# Tuning a nanobody against bacterial serine-tRNA ligase

The target is a bacterial serine-tRNA ligase: MIRQHQFTKVELVSVTTPEQSSAEHERMLGCAEAVLQKLELPYRVMTLCTGDMGFASRKTFDIEVWLPGQDRYREISSCSVCGDFQARRMNARYRPAEGKGTRFVHTLNGSGVAVGRALVAVLENYQEADGSIRVPDALKPYMGGLERIARS

The starting nanobody, numbered sequentially along the chain: QVQLQESGGGLVQAGGSLRLSCTTSGFTSSKYAGSWFRQAPGEEREFVGAINWSGSRTDYADSVKGRFTISRDNAKNTFYLQMNSLKTEDTAVYYCAAIGGANPDYGNLKYWVYWGQGTQVTVSS

This is the structural model for those sequences.
């Protein structure tokens, strides 16, 4: 369902142990990919690593969708691992089952698929030569089984 | 991280056959399109053919139509290039490529994002 207001992005923050951070990063990526896979949109995942500036090391998956009208990929979602940088600023720690003392948690930030950008991607990838738009199979149940959107 | 690995290249006599495989990893599902490109020394990388994620659509360069067939086995995360009636002109490094999502846009190199390292095919007369 498309909200009648502003298009919005869902932001997610995950908190993990250091050992679980990589798996959670992949899970967040998988959630974003599932939307694009259901819509059968061409997309790529770019891996970006920021340098350590003495306080954080950062890995980001940028998810980009193909826009044939623009002959390029454009960002639609991202997921970042922030390590313990935010936890250190907040003094967020846990006590491991083994060993002494406490350890800082790791944090991850993610965005959901931008619905407005997904709409543009559908319109461009599903556009027919006559200007009509085929409805993706995944959306047909929500549009009363509509097969095509006539131009104009 | 998405990775692709070609295998099956080698030396073959003209008129012979060879089957290349592209094994993929790092995709979260089998919903990705696959393609084959080739590059002879000193030439631009050339489209050979592509297959959509379900295998229901394929497309081929005119130079290989009728001789080459692309197929896939999603349970094995692998797609293939069956090359028959090979000619010396087919000698090249063959690359597989893949992208998540919909129907292939063959011939547009910007569309294909993930690439293997290549496998040599040499066709002797």
């Amino acid at each position: 369902m498309i909200r009648q207001h502003q298009f919005t992005k869902v932001e997610l923050v995950s908190v993990t142990t250091p050992e679980q951070s990589s798996a959670e990063h992949e899970r967040m990526l998988g959630c974003a990919e599932a939307v694009l896979q259901k819509l059968e949109l061409p997309y790529r995942v770019m891996t970006l690593c920021t340098g350590d500036m003495g306080f954080a090391s950062r890995k980001t998956f940028d998810i980009e969708v193909w826009l044939p009208g623009q002959d390029r990929y454009r960002e639609i979602s991202s997921c970042s691992v922030c390590g313990d940088f935010q936890a250190r600023r907040m003094n967020a720690r846990y006590r491991p089952a083994e060993g002494k003392g406490t350890r800082f948690v790791h944090t991850l930030n993610g965005s959901g698929v931008a619905v407005g950008r997904a709409l543009v991607a559908v319109l461009e990838n599903y556009q027919e030569a006559d200007g009509s738009i085929r409805v993706p199979d995944a959306l047909k149940p929500y549009m009363g089984g509509l097969e095509r959107i006539a131009r104009s | 991280q998405v990775q692709l690995q070609e295998s099956g290249g080698g030396l073959v006599q003209a008129g012979g056959s060879l089957r290349l495989s592209c094994t993929t990893s790092g995709f979260t599902s089998s919903k990705y399109a696959g393609s084959w490109f080739r590059q002879a020394p000193g030439e631009e990388r050339e489209f050979v053919g592509a297959i959509n994620w379900s295998g229901s659509r394929t497309d081929y360069a005119d130079s290989v139509k009728g001789r080459f067939t692309i197929s896939r086995d999603n349970a094995k995360n692998t797609f293939y290039l069956q090359m028959n009636s090979l000619k010396t002109e087919d000698t090249a490094v063959y690359y597989c490529a893949a992208i998540g999502g919909a129907n292939p846009d063959y011939g547009n190199l910007k569309y294909w994002v993930y690439w293997g390292q290549g496998t040599q095919v040499t066709v002797s007369s």

All structures and outcomes here are a model's predictions, with no experimental check.

## 1. Positions 101 and 105

The first candidate mutates G to L at position 101 and D to A at position 105, both in the binder's CDR3 loop. Predicted binding is sharply reduced. G101 only grazes the target's E40 to Y43 stretch, and D105 brushes target W66. The mutant has no reliable placement, and such light contacts do not explain why.

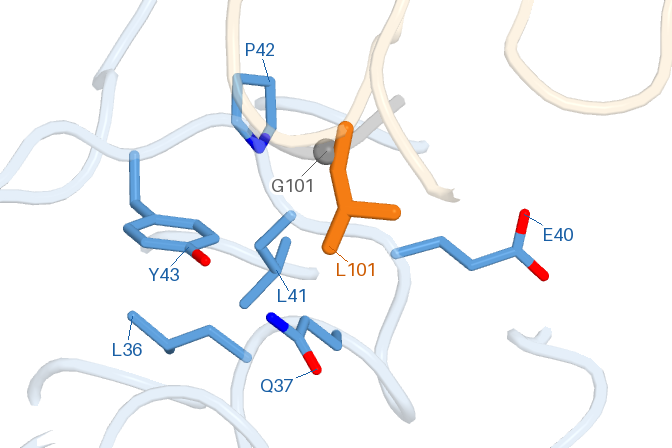
G to L at position 101 near target L36, Q37 and E40 to Y43, with the old residue gray, the new orange and the target blue. Here and below, any dashes link polar atoms that lie close in one sampled model; a bond that most other predictions lack is treated as absent in the text.

## 2. Positions 99 and 100

Mutating I to W at position 99 and G to I at position 100 is predicted to be strongly deleterious. In the starting design, I99 rests against target Y43, R44 and Y73, while G100 hydrogen bonds to Y43, backbone to backbone. Added bulk may crowd this close approach, though the candidate yields no dependable complex to inspect.

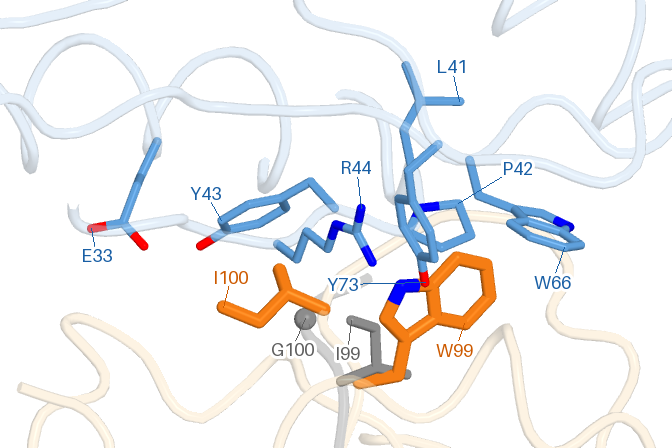
I to W at position 99 and G to I at position 100, overlaid on the earlier pose near target Y43, R44 and Y73.

## 3. Positions 99 and 113

With I to E at position 99 and V to R at position 113, the candidate ranks far lower than the start. Both original side chains lie against target R44 and Y73. Placing charges in this packed patch is plausibly costly, but the mutant's position is too uncertain to tell.

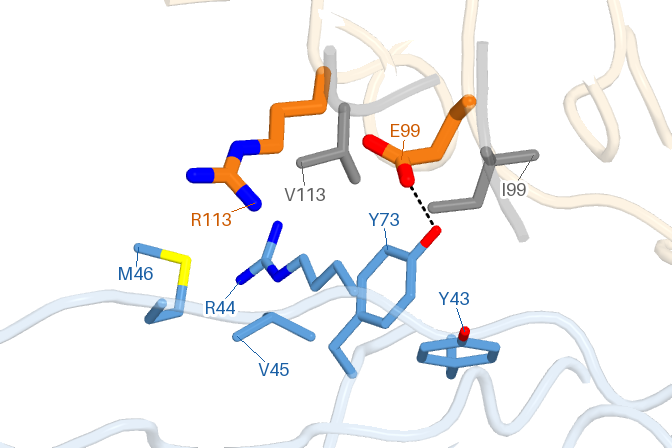
I to E at position 99 and V to R at position 113, beside target Y43 to M46 and Y73.

## 4. Positions 100 and 113

Next come G to N at position 100 and V to A at position 113. Predicted binding is improved, making this the running best. N100 keeps the backbone pairing with target Y43, adds another hydrogen bond to its backbone and packs against it. The smaller A113 retains target R44 but lets go of Y73. Binder S29 also loses its bond to target Q37, and I99 its contact with R44. The asparagine's gains may outweigh these losses, although neither mutation is tested alone.

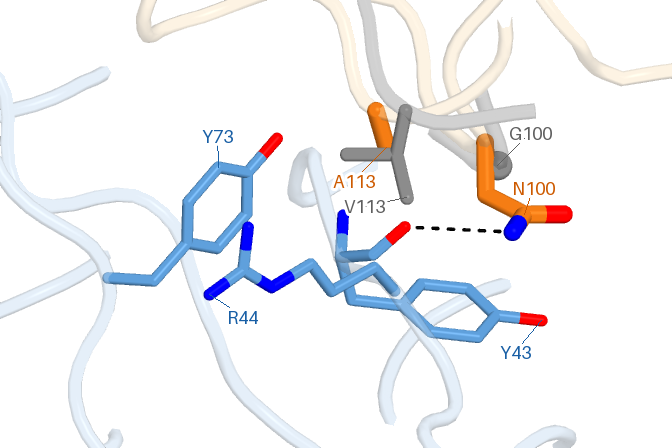
G to N at position 100 and V to A at position 113, with target Y43, R44 and Y73.

## 5. Positions 29, 108 and 110

This candidate combines S to T at position 29, N to S at position 108 and K to Y at position 110. It ranks lower than the running best. Position 29, in CDR1, skims target Q37 either way. In CDR3, N108 and K110 both lean on target W66 and hold D71, through a hydrogen bond and a salt bridge respectively. The shorter S108 hardly reaches either residue, and the uncharged Y110 keeps only W66. Releasing D71 is a likely cost.

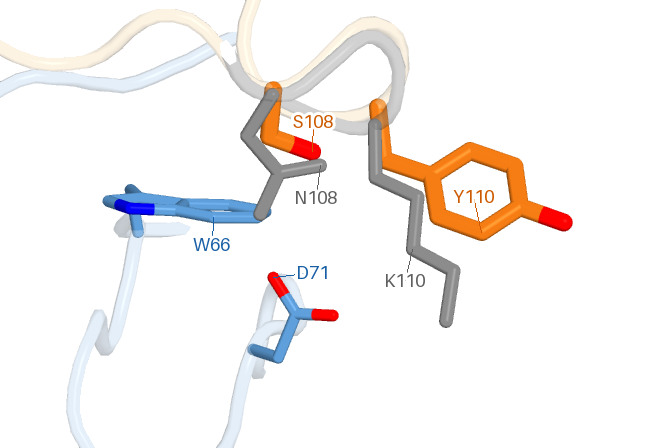
K to Y at position 110 and N to S at position 108, beside target W66 and D71.

## 6. Positions 101 and 110

Pairing G to L at position 101 with K to Y at position 110 is predicted to be deleterious. Leucine finds room against target Q37, E40, L41 and Y43, where glycine offers little contact. Y110 again keeps target W66 while giving up the salt bridge to D71, a loss the extra packing may not repay.

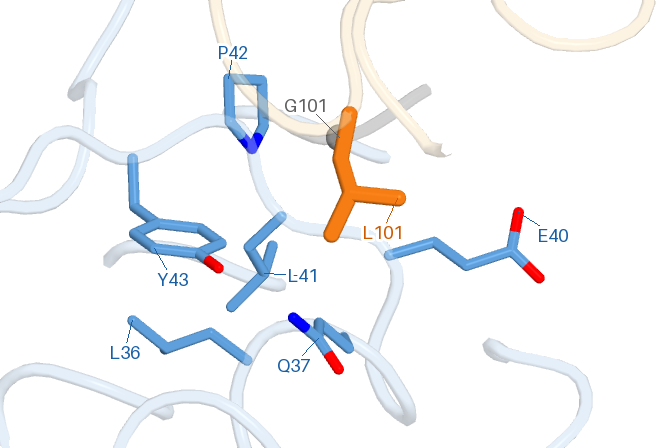
G to L at position 101, among target L36, Q37 and E40 to Y43.

## 7. Positions 100 and 105

Here the mutations are N to D at position 100 and D to R at position 105. Predicted binding falls steeply. In the running best, N100 bonds to the backbone of target Y43, and D105 sits near the similarly negative target D71. Aspartate lacks asparagine's side-chain hydrogen bond donor, which could matter, but without a trustworthy pose the cause stays open.

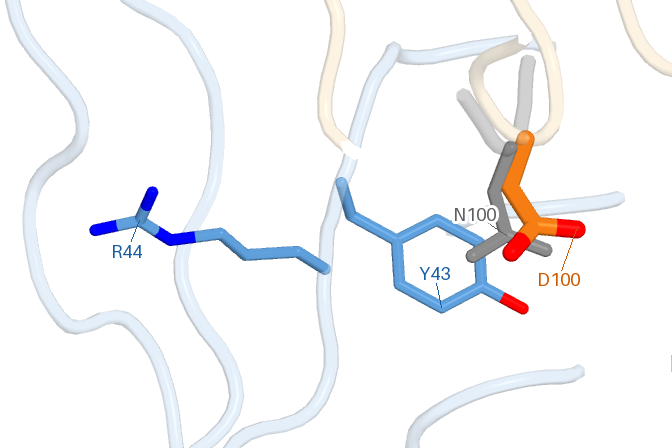
N to D at position 100, next to target Y43 and R44.

## 8. Positions 100 and 105 again

Combining N to D at position 100 with D to M at position 105 ranks lower than the running best, still candidate 4. D100 preserves the backbone pairing and packing with target Y43, but loses the extra hydrogen bond and brings negative charge near target E33. M105 removes the like-charge pairing with target D71 without finding a lasting contact. Position 100 looks like the source of the trouble.

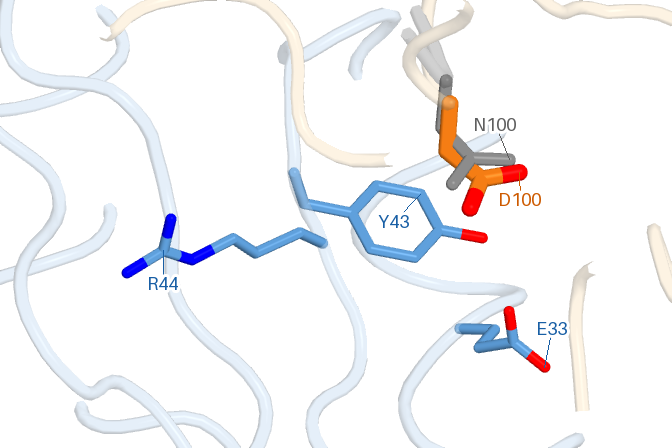
N to D at position 100, with target E33, Y43 and R44.

## 9. Positions 31, 105 and 106

The candidate carries K to Q at position 31, D to R at position 105 and Y to R at position 106. The set is predicted to be beneficial and joins the running best. Where K31 only brushes target E40, Q31 packs against target Q37 and bonds to its backbone. R105 trades likely repulsion from target D71 for contact with P68 and a hydrogen bond to N125. Position 106 has no stable target partner before or after. R105 also appears in candidate 7, so its value seems to depend on the accompanying residues.

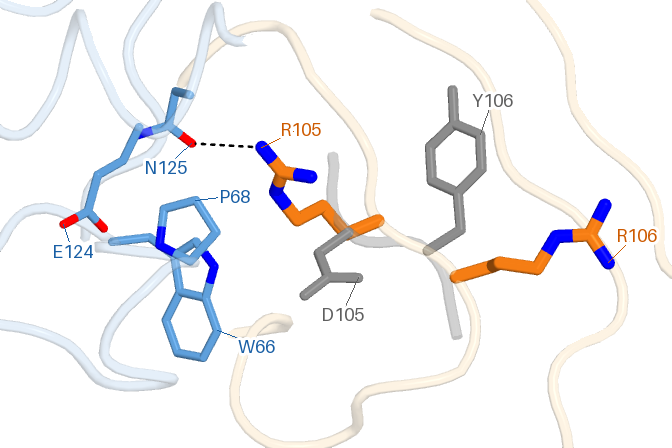
D to R at position 105 and Y to R at position 106, with target W66, P68, E124 and N125.

## 10. Positions 31 and 111

After Q to N at position 31 and Y to L at position 111, predicted binding is reduced. The shorter N31 still touches target Q37 but no longer bonds to it. L111 preserves tyrosine's contacts with target P42 and W66, and its backbone bond to Y73. Binder R105 loses its bond to target N125, so missing polar links may account for the drop.

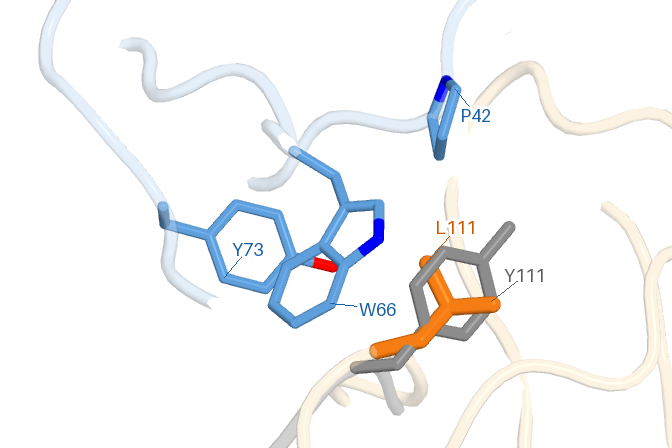
Y to L at position 111, beside target P42, W66 and Y73.

## 11. Positions 29, 108 and 114

Together, S to R at position 29, N to T at position 108 and Y to F at position 114 are predicted to be deleterious. R29 reaches target E33, while neighboring binder T28 loses a hydrogen bond to target Q37. T108 holds target D71 but leaves W66. Phenylalanine lacks tyrosine's hydroxyl, and F114 loses both the bond to the target's V45 backbone and the contact with R44. That hydroxyl probably anchors the ring.

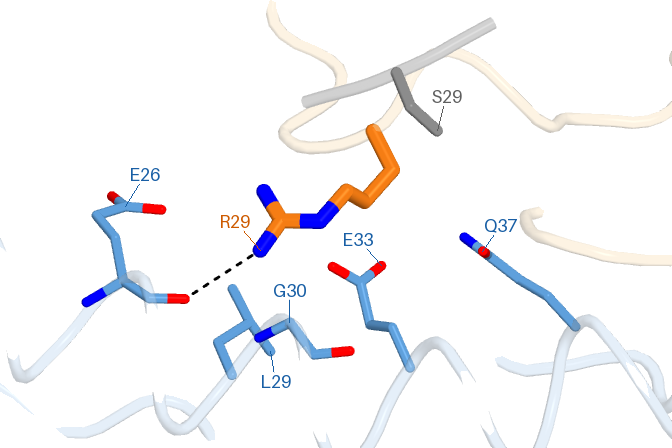
S to R at position 29 near target E33 and Q37, with the old binder overlaid on the new pose.

## 12. Positions 99, 100 and 110

This candidate brings I to G at position 99, N to F at position 100 and K to E at position 110. It ranks far lower and cannot be placed with confidence. Glycine removes the side chain touching target P42, Y43 and Y73, phenylalanine cannot supply N100's extra hydrogen bond, and glutamate reverses the charge facing target D71. Any of these could contribute.

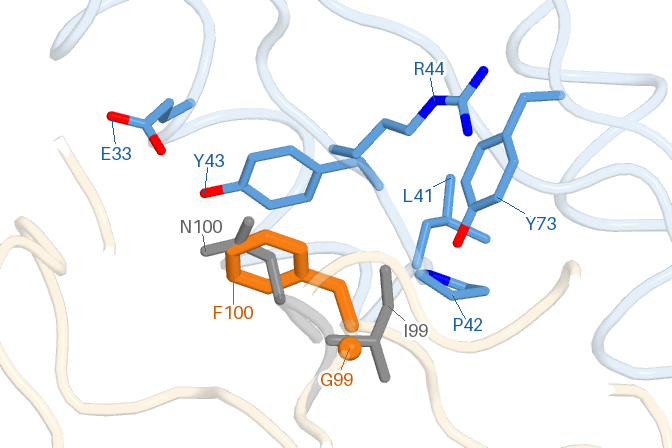
N to F at position 100 and I to G at position 99, overlaid on the earlier pose near target P42, Y43 and Y73.

## 13. Positions 31 and 111

With Q to K at position 31 and Y to P at position 111, predicted binding is improved over candidate 9, and both mutations carry forward. The restored K31 touches target Q37 without bonding to it. P111 leaves target P42 but keeps W66 and the backbone bond to Y73.

Other contacts shift too. Binder A102 now packs against target L41 and pairs with its backbone, and K110 settles against target D71. Meanwhile binder T28 loses its bond to Q37, and I99 leaves Y43 and Y73. Proline's constrained backbone may favor a loop shape that fits better overall.

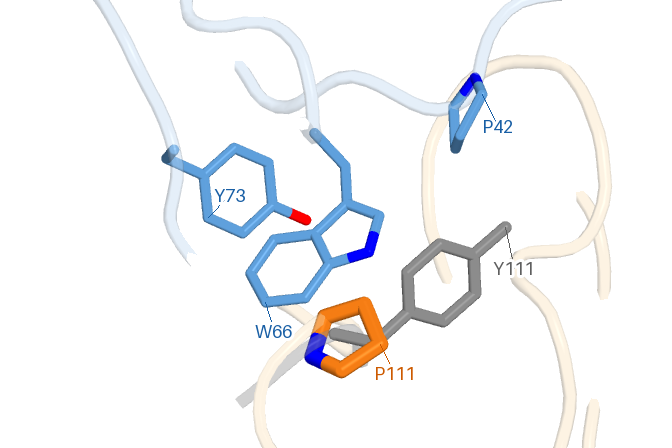
Y to P at position 111, with target P42, W66 and Y73.

## 14. Positions 53 and 113

Mutating W to E at position 53 and A to Y at position 113 greatly reduces predicted binding. W53, in CDR2, rests on target E40, whereas E53 puts a like charge beside it. Y113 keeps target R44 and adds M46, and binder I99 regains Y43, but A102 loses both links to target L41. Repulsion and a displaced loop are both plausible causes.

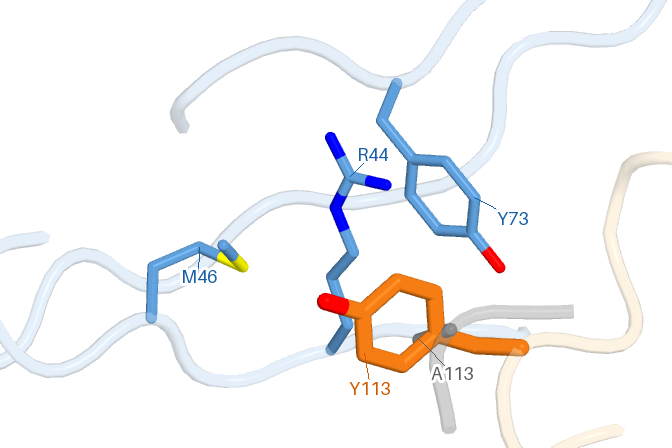
A to Y at position 113, beside target R44, M46 and Y73.

## 15. Positions 105 and 111

The candidate with R to Y at position 105 and P to Y at position 111 ranks lower. In the running best, R105 bonds to the backbone of target E124 and Q127, while Y105 merely grazes W66. Y111 recovers target P42, and the earlier contacts of binder T28 and I99 return. However, K31 leaves target Q37 and A102 separates from L41. This reversal supports the idea that proline helps position A102.

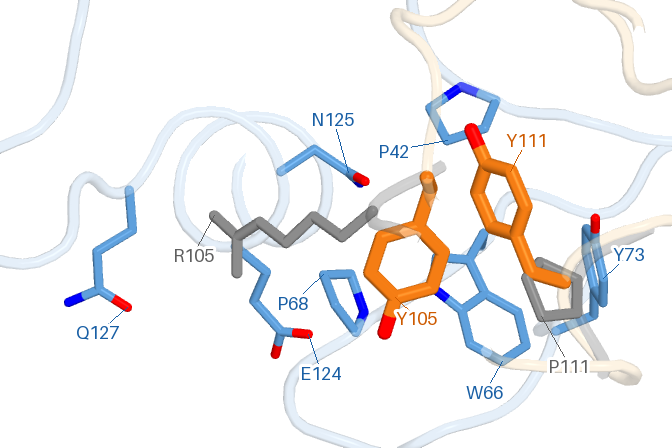
R to Y at position 105 and P to Y at position 111, with target P42, W66, Y73, E124 and Q127.

## What the predictions favor

Candidate 13 is the overall best, ranking far above the start with a moderately confident predicted interface. It carries the new residues N100, R105, R106, P111 and A113.

Its sequence: QVQLQESGGGLVQAGGSLRLSCTTSGFTSSKYAGSWFRQAPGEEREFVGAINWSGSRTDYADSVKGRFTISRDNAKNTFYLQMNSLKTEDTAVYYCAAINGANPRRGNLKPWAYWGQGTQVTVSS

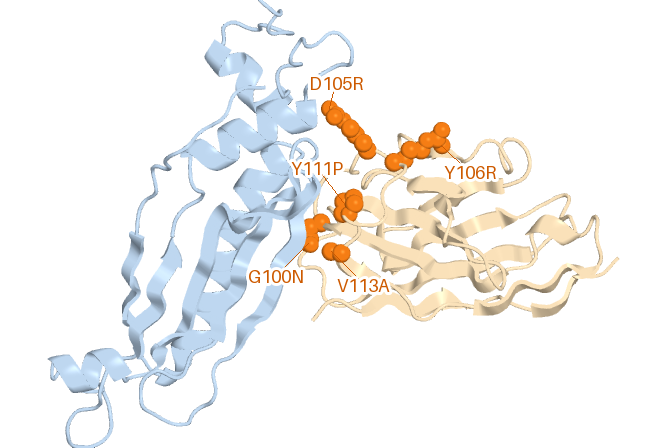
The final complex, with the target pale blue, the binder pale orange and side chains that differ from the start as orange spheres.

CDR3 carries most of the modelled interface, often by bonding to the target's backbone. Binder N100 pairs with target Y43, A102 with L41, R105 with E124 and Q127, and Y114 with V45. The predictions favor a neutral amide at 100, a long, positive hydrogen bond donor at 105 alongside it, and a hydroxyl-bearing ring at 114.

Around target W66 and D71, they favor an amide at binder position 108, a positive charge at 110 and proline at 111. Nonpolar I99 and small A113 cover target P42 and R44. Outside CDR3, binder T28, K31 and W53 meet target E33, Q37 and E40.

Candidates rank lower when they put acidic residues near target E33, E40 or D71, surrender the K110 salt bridge, or add large side chains at binder positions 99 to 101 or 113. Because the mutations come in groups, each preference remains an inference.